# Editing a nanobody against an archaeal NusA-like factor

The target is the NusA-like transcription termination signal-binding factor from a Candidatus Woesearchaeota archaeon.

Target sequence: MVIKLNADTIFQMRLFRDITYVSCTDCFQVNNTLIFVTKKGDVGKAIGPQGRNIKTLRDKTNKNIKILEQSADCCSLIKNYLFPIKPKNCELVDQDGRQTAQIEFNSSRERRYLLDNQQRGLKELKEIVARYYSAVKDIRIL

Starting nanobody: DVQLVESGGGLVQPGGSLRLSCAASESSFRKYVWAWYRQGPGEQRELVAVIDTKGEAYYADSVKGRFTISRDNAKNMVYLLMSNLRPEDTAVYYCNRYNGKPWGQGTQVTVSS

Computed backbone of the complex, before any changes:
């Protein structure tokens, strides 16, 4: 088995470890956002007090930073993406072999997290979900 | 306005060595992560080496063990020492802040017998 890591990925993963003292299990980019995935339970340590580690990572990489907790399923991934916002509901709906993730928020303010700035958050979340869950064809906000 | 001036390129035989220099007109030089990139004929620009603010270096697999990146925070300089050069190292070499813009003119390295 051959593991191929380019210098960019090697640097980003080591930088993450050096700043957060947490090892990431995945590292990838969506547009200008660099996404690090951590083991369950490590995300708070990785973020650091008052987001200090995210600020440092942002400064050193020239990218927006998102830290996600490793997930067992699509709705868990979505809930991890939304943290600290806790949606009222997230479920997969299967219609004729097509899966759609449906997210319900507790307020209109929370819906803006995904819908503001021409749905930038929703587009980003769709790409992240597509990386791990190819059967999910759409994400809808109820 | 950041200006980047790469120099030290040239024609060299396989197995040879070159030292590239990068002068950066950047007042916050020491706070940034710096990198060398290269672009071969008909290829996309690729990351070659990265040096972080603590002076730790990271390399592409294709150059590991042959290239050494370094920085001089007092002089706002980034260097790339290239050893045991191969024809496939032929490219225009650019320095920049990691993921930075704009680009300088670069410096041509040609490895040919």
């Amino acid at each position: 088995m051959v593991i191929k890591l380019n210098a960019d990925t090697i640097f980003q993963m080591r930088l993450f470890r050096d700043i957060t003292y947490v090892s990431c299990t995945d590292c990838f980019q969506v547009n200008n956002t660099l996404i690090f995935v951590t083991k369950k339970g490590d995300v708070g340590k990785a973020i650091g007090p008052q987001g200090r580690n995210i600020k440092t990572l942002r400064d050193k990489t020239n990218k927006n930073i998102k830290i996600l907790e490793q997930s067992a399923d699509c709705c868990s991934l979505i809930k991890n993406y939304l943290f600290p916002i806790k949606p009222k509901n997230c479920e997969l709906v299967d219609q004729d072999g097509r899966q759609t993730a449906q997210i319900e928020f507790n307020s209109s303010r929370e819906r803006r997290y995904l819908l503001d700035n021409q749905q930038r958050g929703l587009k980003e979340l769709k790409e992240i979900v597509a990386r791990y869950y190819s059967a999910v064809k759409d994400i809808r906000i109820l | 306005d950041v200006q980047l001036v790469e120099s030290g390129g040239g024609l060299v035989q396989p197995g040879g060595s070159l030292r590239l220099s990068c002068a950066a007109s950047e007042s916050s030089f020491r706070k940034y992560v710096w990198a060398w990139y290269r672009q071969g004929p008909g290829e996309q620009r690729e990351l070659v080496a990265v040096i972080d603010t603590k002076g730790e270096a990271y390399y592409a697999d294709s150059v590991k063990g042959r290239f050494t990146i370094s920085r001089d925070n007092a002089k706002n300089m980034v260097y790339l020492l290239m050893s045991n050069l191969r024809p496939e190292d032929t490219a225009v070499y650019y320095c920049n802040r990691y993921n930075g813009k704009p680009w300088g003119q670069g410096t041509q390295v040609t490895v040919s017998s």

All structures and outcomes here are computational predictions, untested by experiment.

## 1. Y59L, Y98R and G100L

The first candidate combines Y59L in CDR2 with Y98R and G100L in CDR3 (numbering runs sequentially along each chain), and is predicted to destabilize the complex. Neither it nor the starting nanobody has a reliable placement on the target, so contacts cannot explain the difference. The starting design remains the parent sequence.

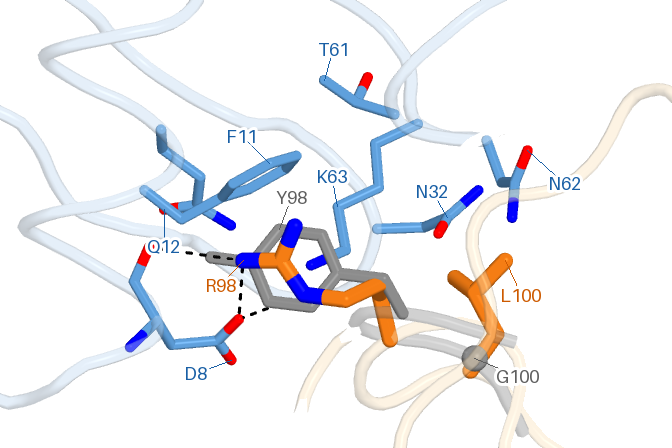
Y98R and G100L near target D8, F11 and N62, with the old binder laid onto the new pose, old side chains in gray, new ones in orange and target residues in blue. The close-ups each come from a single predicted structure, whose polar contacts are dashed; only those that persist from model to model count as bonds in the text.

## 2. N99L

N99L, in CDR3, is predicted to destabilize the complex. Leucine resembles asparagine in size but lacks its hydrogen-bonding amide. With both poses uncertain, there is no telling whether that matters, and the edit is dropped.

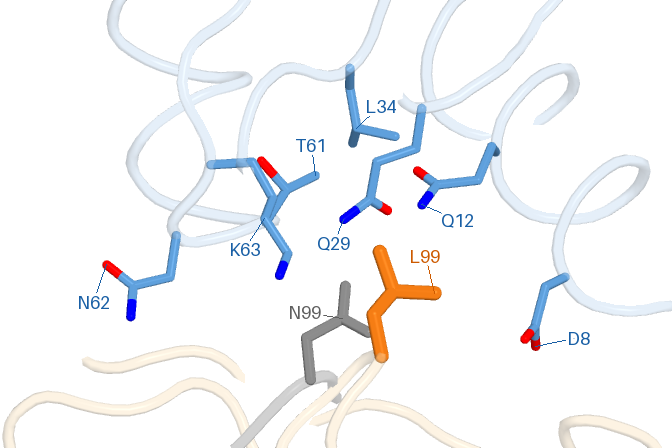
N99L with target T61, N62 and K63.

## 3. N99W

Placing tryptophan at the same position, N99W, is also predicted to destabilize the complex. The large ring brings no definite binding mode, leaving no contacts to interpret. The parent sequence keeps N99.

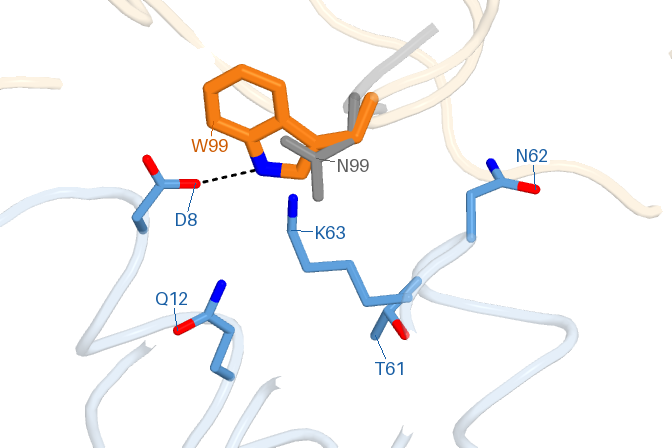
N99W with target Q12, T61, N62 and K63.

## 4. T53Y

The CDR2 edit T53Y is predicted to stabilize the complex greatly. The nanobody now adopts a well-defined pose, with Y53 lying against target K60. Lysine has a long hydrocarbon stem beneath its charged tip, and a tyrosine ring can plausibly cover it where a short threonine cannot. This candidate becomes the parent sequence.

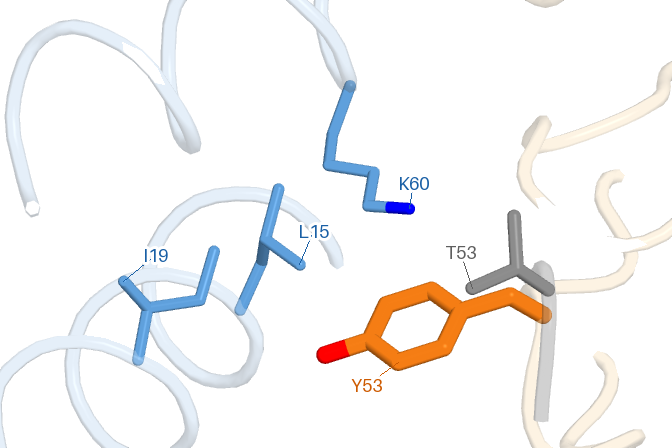
T53Y with target L15, I19 and K60.

## 5. V33Y

V33Y, in CDR1, is predicted to destabilize the complex severely. The parent's valine nestles against target F11 and K60, whereas the candidate has no dependable pose. A space that suits valine may be too tight for tyrosine, so the ring that helps at 53 is no general recipe. V33 stays.

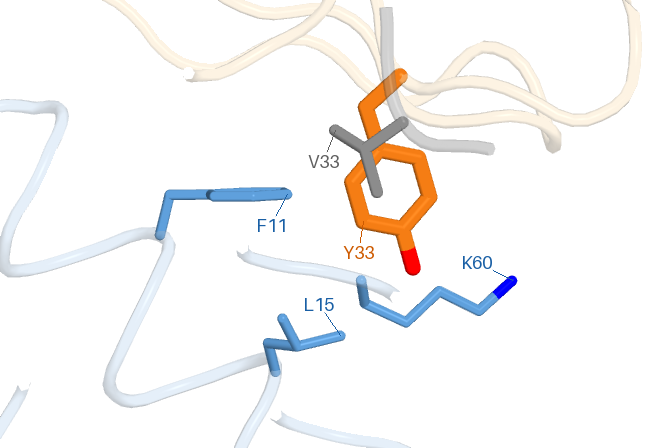
V33Y with target F11, L15 and K60.

## 6. Y58R

With Y58R in CDR2, the prediction is a strongly destabilized complex. Y58 rests on target I10, F11 and R14, and with arginine the pose becomes uncertain. The likely problem is a positive charge placed on two hydrophobic residues and beside another arginine. The edit is discarded.

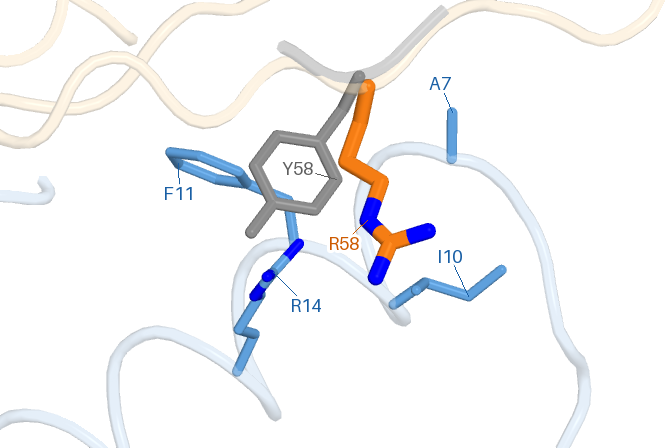
Y58R with target I10, F11 and R14.

## 7. K31Y, Y32D and Y53M

Together, K31Y and Y32D in CDR1 and Y53M in CDR2 are predicted to destabilize the complex greatly. In the parent, K31 makes a backbone hydrogen bond to target K60, Y32 grazes target D59, and Y53 covers target K60. The candidate loses this defined arrangement. Removing the ring at 53 or bringing an acid near target D59 could be responsible, but the edits cannot be separated. None is kept.

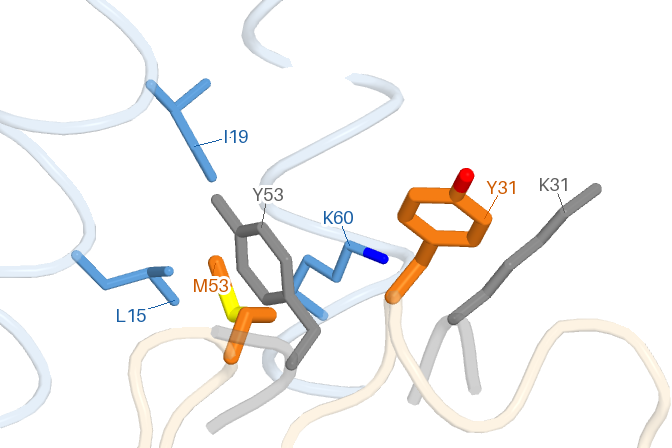
Y53M and K31Y with target L15, I19 and K60.

## 8. Y58F

Y58F is predicted to leave the stability of the complex about unchanged. Phenylalanine meets the same target residues as tyrosine: I10, F11 and R14. The hydroxyl therefore seems dispensable, which suggests that nonpolar contact is what this position supplies. With no gain, the parent sequence retains Y58.

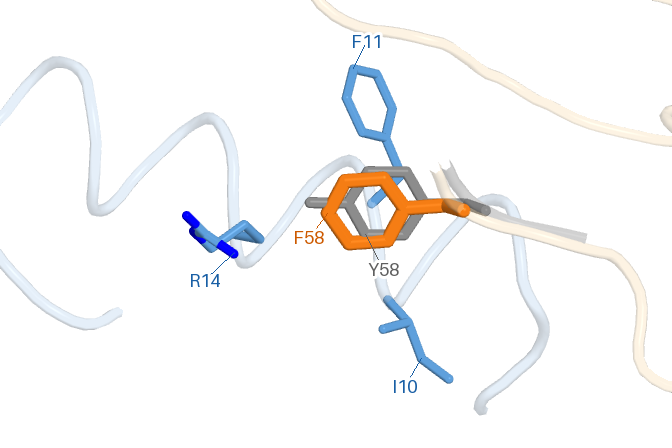
Y58F with target I10, F11 and R14.

## 9. N99M

The CDR3 edit N99M is predicted to destabilize the complex sharply. In the parent, N99 hydrogen-bonds to the backbone of target T61 and leans on target K63. Methionine's side chain cannot replace that bond, and the pose is no longer reliable. Leucine and tryptophan also fared worse here, so the small polar amide appears to matter. N99 is retained.

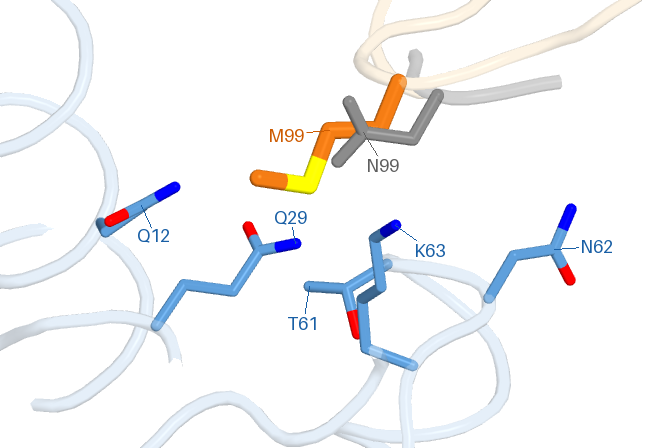
N99M with target T61, N62 and K63.

## 10. Y58W

Y58W is predicted to stabilize the complex. Where tyrosine touches target I10, F11 and R14, tryptophan lies against A7, D8 and F11 on the same helix. Nanobody A57 also gains a backbone hydrogen bond to target R14. The broader ring, the new bond or both may account for the improvement. The candidate becomes the parent sequence.

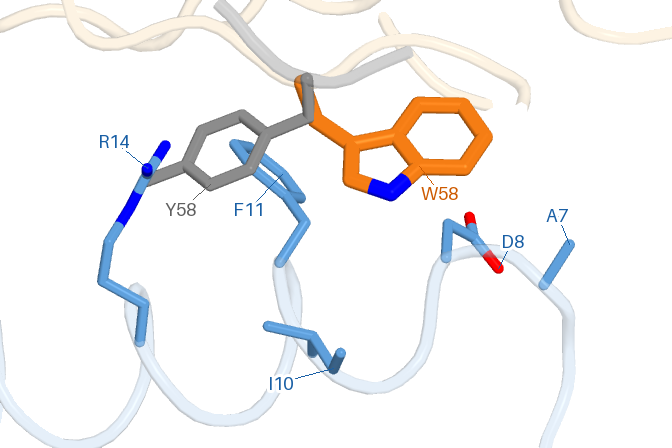
Y58W with target A7, D8, I10, F11 and R14.

## 11. K54L, A57N and Y98R

Combining K54L and A57N in CDR2 with Y98R in CDR3 is predicted to destabilize the complex heavily. In the parent, K54 only brushes target D18, and A57 bonds through its backbone to target R14. Y98 does much more: it hydrogen-bonds to target D8 and Q12, presses against D8, F11 and T61, and makes a backbone hydrogen bond to N62. The candidate has no settled pose. Losing Y98 is a plausible cause, though unproven in a triple edit, and the parent sequence stands.

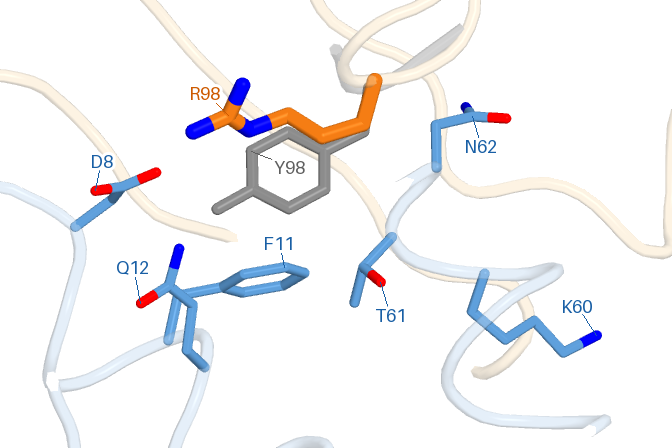
Y98R with target D8, F11, Q12 and T61, the candidate laid onto the parent's pose.

## 12. Y98G

On its own, Y98G is predicted to destabilize the complex greatly. Glycine removes the ring that meets target F11 and T61 and the hydroxyl available to target D8 and Q12, while making CDR3 more flexible. The pose becomes uncertain, which supports reading Y98 as an anchor. The tyrosine stays.

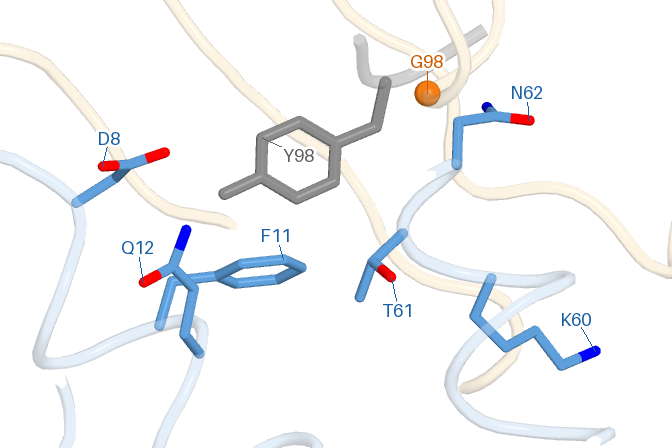
Y98G with target D8, F11, Q12 and T61, the candidate laid onto the parent's pose.

## 13. V50H

A large destabilization of the complex is predicted for V50H in CDR2. V50 sits against target F11, but the histidine candidate cannot be placed with confidence. A bulkier, more polar side chain probably fits poorly beside that phenyl ring. The parent sequence keeps V50.

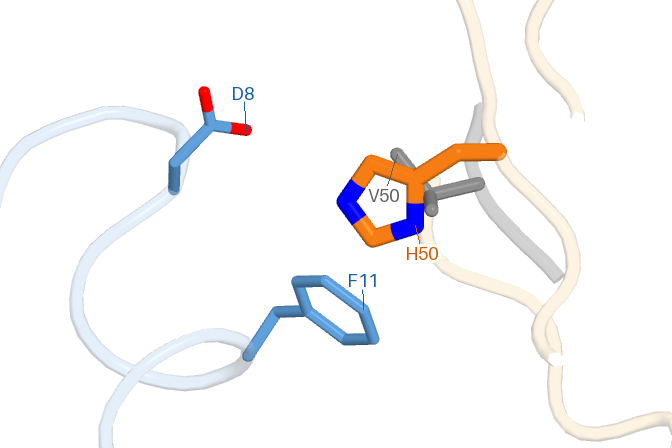
V50H with target D8 and F11.

## 14. E56W

E56W, also in CDR2, is predicted neither to stabilize nor to destabilize the complex appreciably. Glutamate only skims target F11 and R14, whereas tryptophan makes fuller contact with both. However, the backbone hydrogen bond from nanobody A57 to target R14 disappears, and the gain and loss may cancel. The edit is not carried forward.

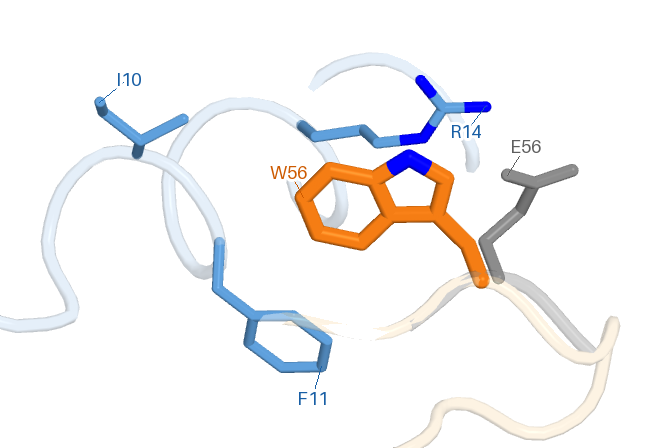
E56W with target I10, F11 and R14.

## 15. Y32L, R97P and G100H

Y32L in CDR1, with R97P and G100H in CDR3, is predicted to destabilize the complex severely. The original residues make only glancing contacts, Y32 with target D59, and R97 and G100 with target N62, so these explain little of why the pose is lost. Introducing proline and removing glycine might reshape the loop carrying Y98 and N99, although no single edit can be blamed. All three are dropped.

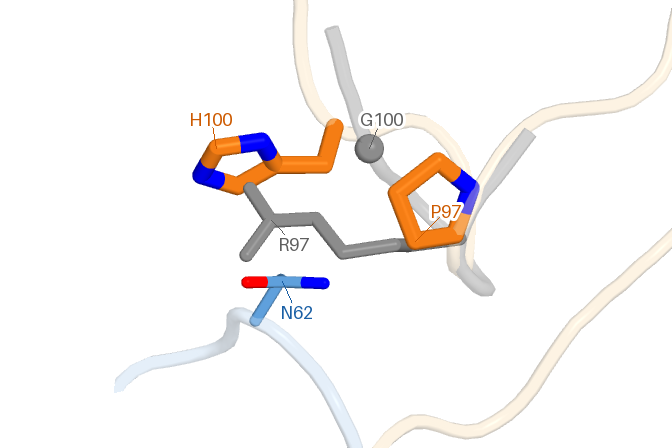
G100H and R97P with target N62, the candidate laid onto the parent's pose.

## 16. Y53T

Restoring the original threonine, Y53T, is predicted to destabilize the complex greatly. In this parent, Y53 contacts target L15 as well as K60, and without it the placement is again unreliable. The ring thus seems necessary even with W58 present, and it is retained.

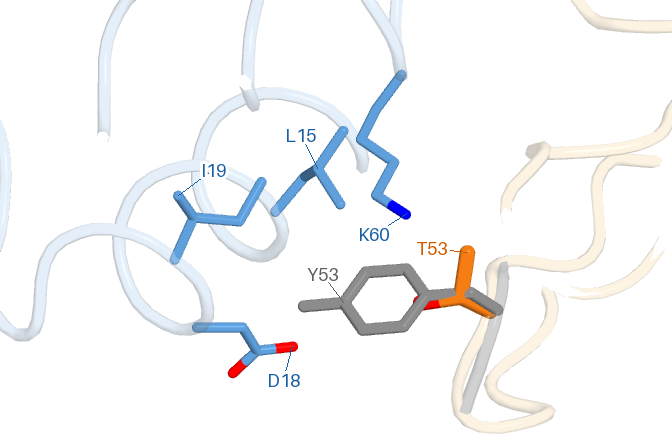
Y53T with target L15, I19 and K60, the candidate laid onto the parent's pose.

## 17. K31R, Y98F and G100L

The set of K31R in CDR1 and Y98F and G100L in CDR3 is predicted to destabilize the complex strongly. The candidate has no trustworthy pose. K31 bonds to target K60 through the backbone, which arginine could also do, and G100 hardly meets target N62. Phenylalanine, however, lacks the hydroxyl that Y98 offers target D8 and Q12. That loss is a reasonable suspect, but so is replacing the flexible glycine. The parent sequence is unchanged.

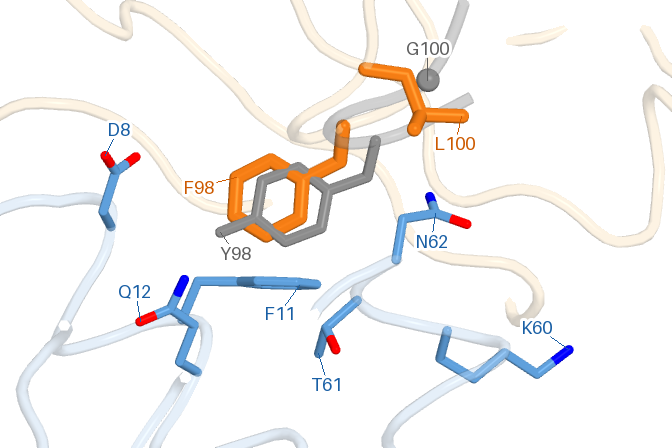
Y98F and G100L with target D8, F11, Q12 and N62.

## 18. D52S, E56M and W58V

Three CDR2 edits, D52S, E56M and W58V, are together predicted to stabilize the complex. S52 keeps the contact with target F11 while removing a negative charge close to target D18. M56 lies along target F11, R14 and L15, where glutamate only skimmed the first two. V58 gives up tryptophan's contact with target D8, keeps A7 and F11, and adds I10 and R14. Nanobody framework residue L47 gains contact with target A7, while A57 loses its backbone bond to target R14.

Less repulsion and better nonpolar contact may outweigh the lost bond, but no edit can be credited alone. All three are carried forward.

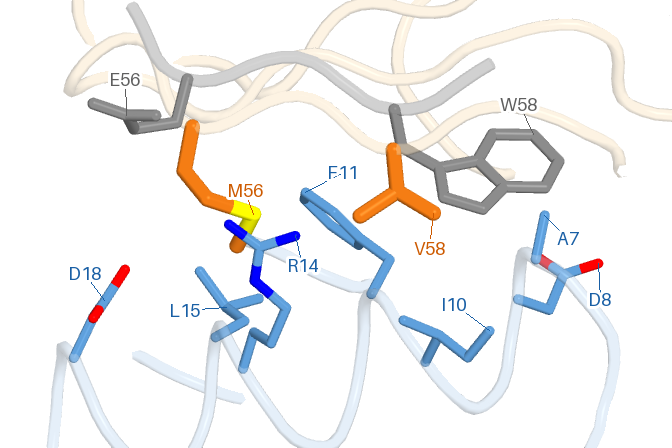
W58V and E56M with target A7, I10, F11, R14 and L15.

## The resulting design and what the target wants

The best design overall carries D52S, T53Y, E56M and Y58V relative to the start. It is predicted to form a far more stable complex, with a confidently modelled interface.

Final sequence: DVQLVESGGGLVQPGGSLRLSCAASESSFRKYVWAWYRQGPGEQRELVAVISYKGMAVYADSVKGRFTISRDNAKNMVYLLMSNLRPEDTAVYYCNRYNGKPWGQGTQVTVSS

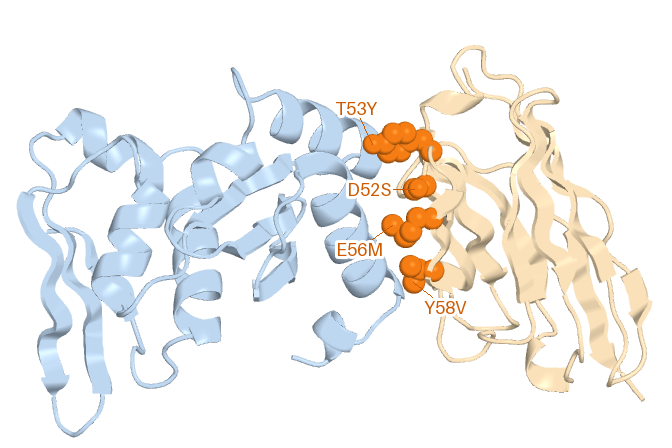
The whole final complex, with the target in pale blue, the nanobody in pale orange and the side chains that differ from the start as orange spheres.

The predictions favor a largely nonpolar surface around target F11, formed by nanobody V33, V50, S52, M56, V58 and Y98, with L47 beside target A7 and D8. Positions 33 and 50 appear to need compact hydrophobic side chains. Position 58 accommodates aromatic rings, or valine alongside S52 and M56. An uncharged residue at 52 and a flexible nonpolar one at 56 are favored as part of that combination.

Around target K60 to K63, the predictions favor tyrosine at nanobody position 53 to cover K60, the backbone bond from position 31 to the same lysine, and asparagine at 99 to bond with the backbone of T61. Tyrosine at 98 links this region to target D8, F11 and Q12, using both its ring and its hydrogen bonds.

They argue against bulky rings at 33 and 50, a positive charge at 58, hydrophobic replacements at 99, and removing either Y53 or Y98. More tentatively, they suggest keeping acidic side chains away from target D18 and leaving R97 and G100 in place around the CDR3 anchors.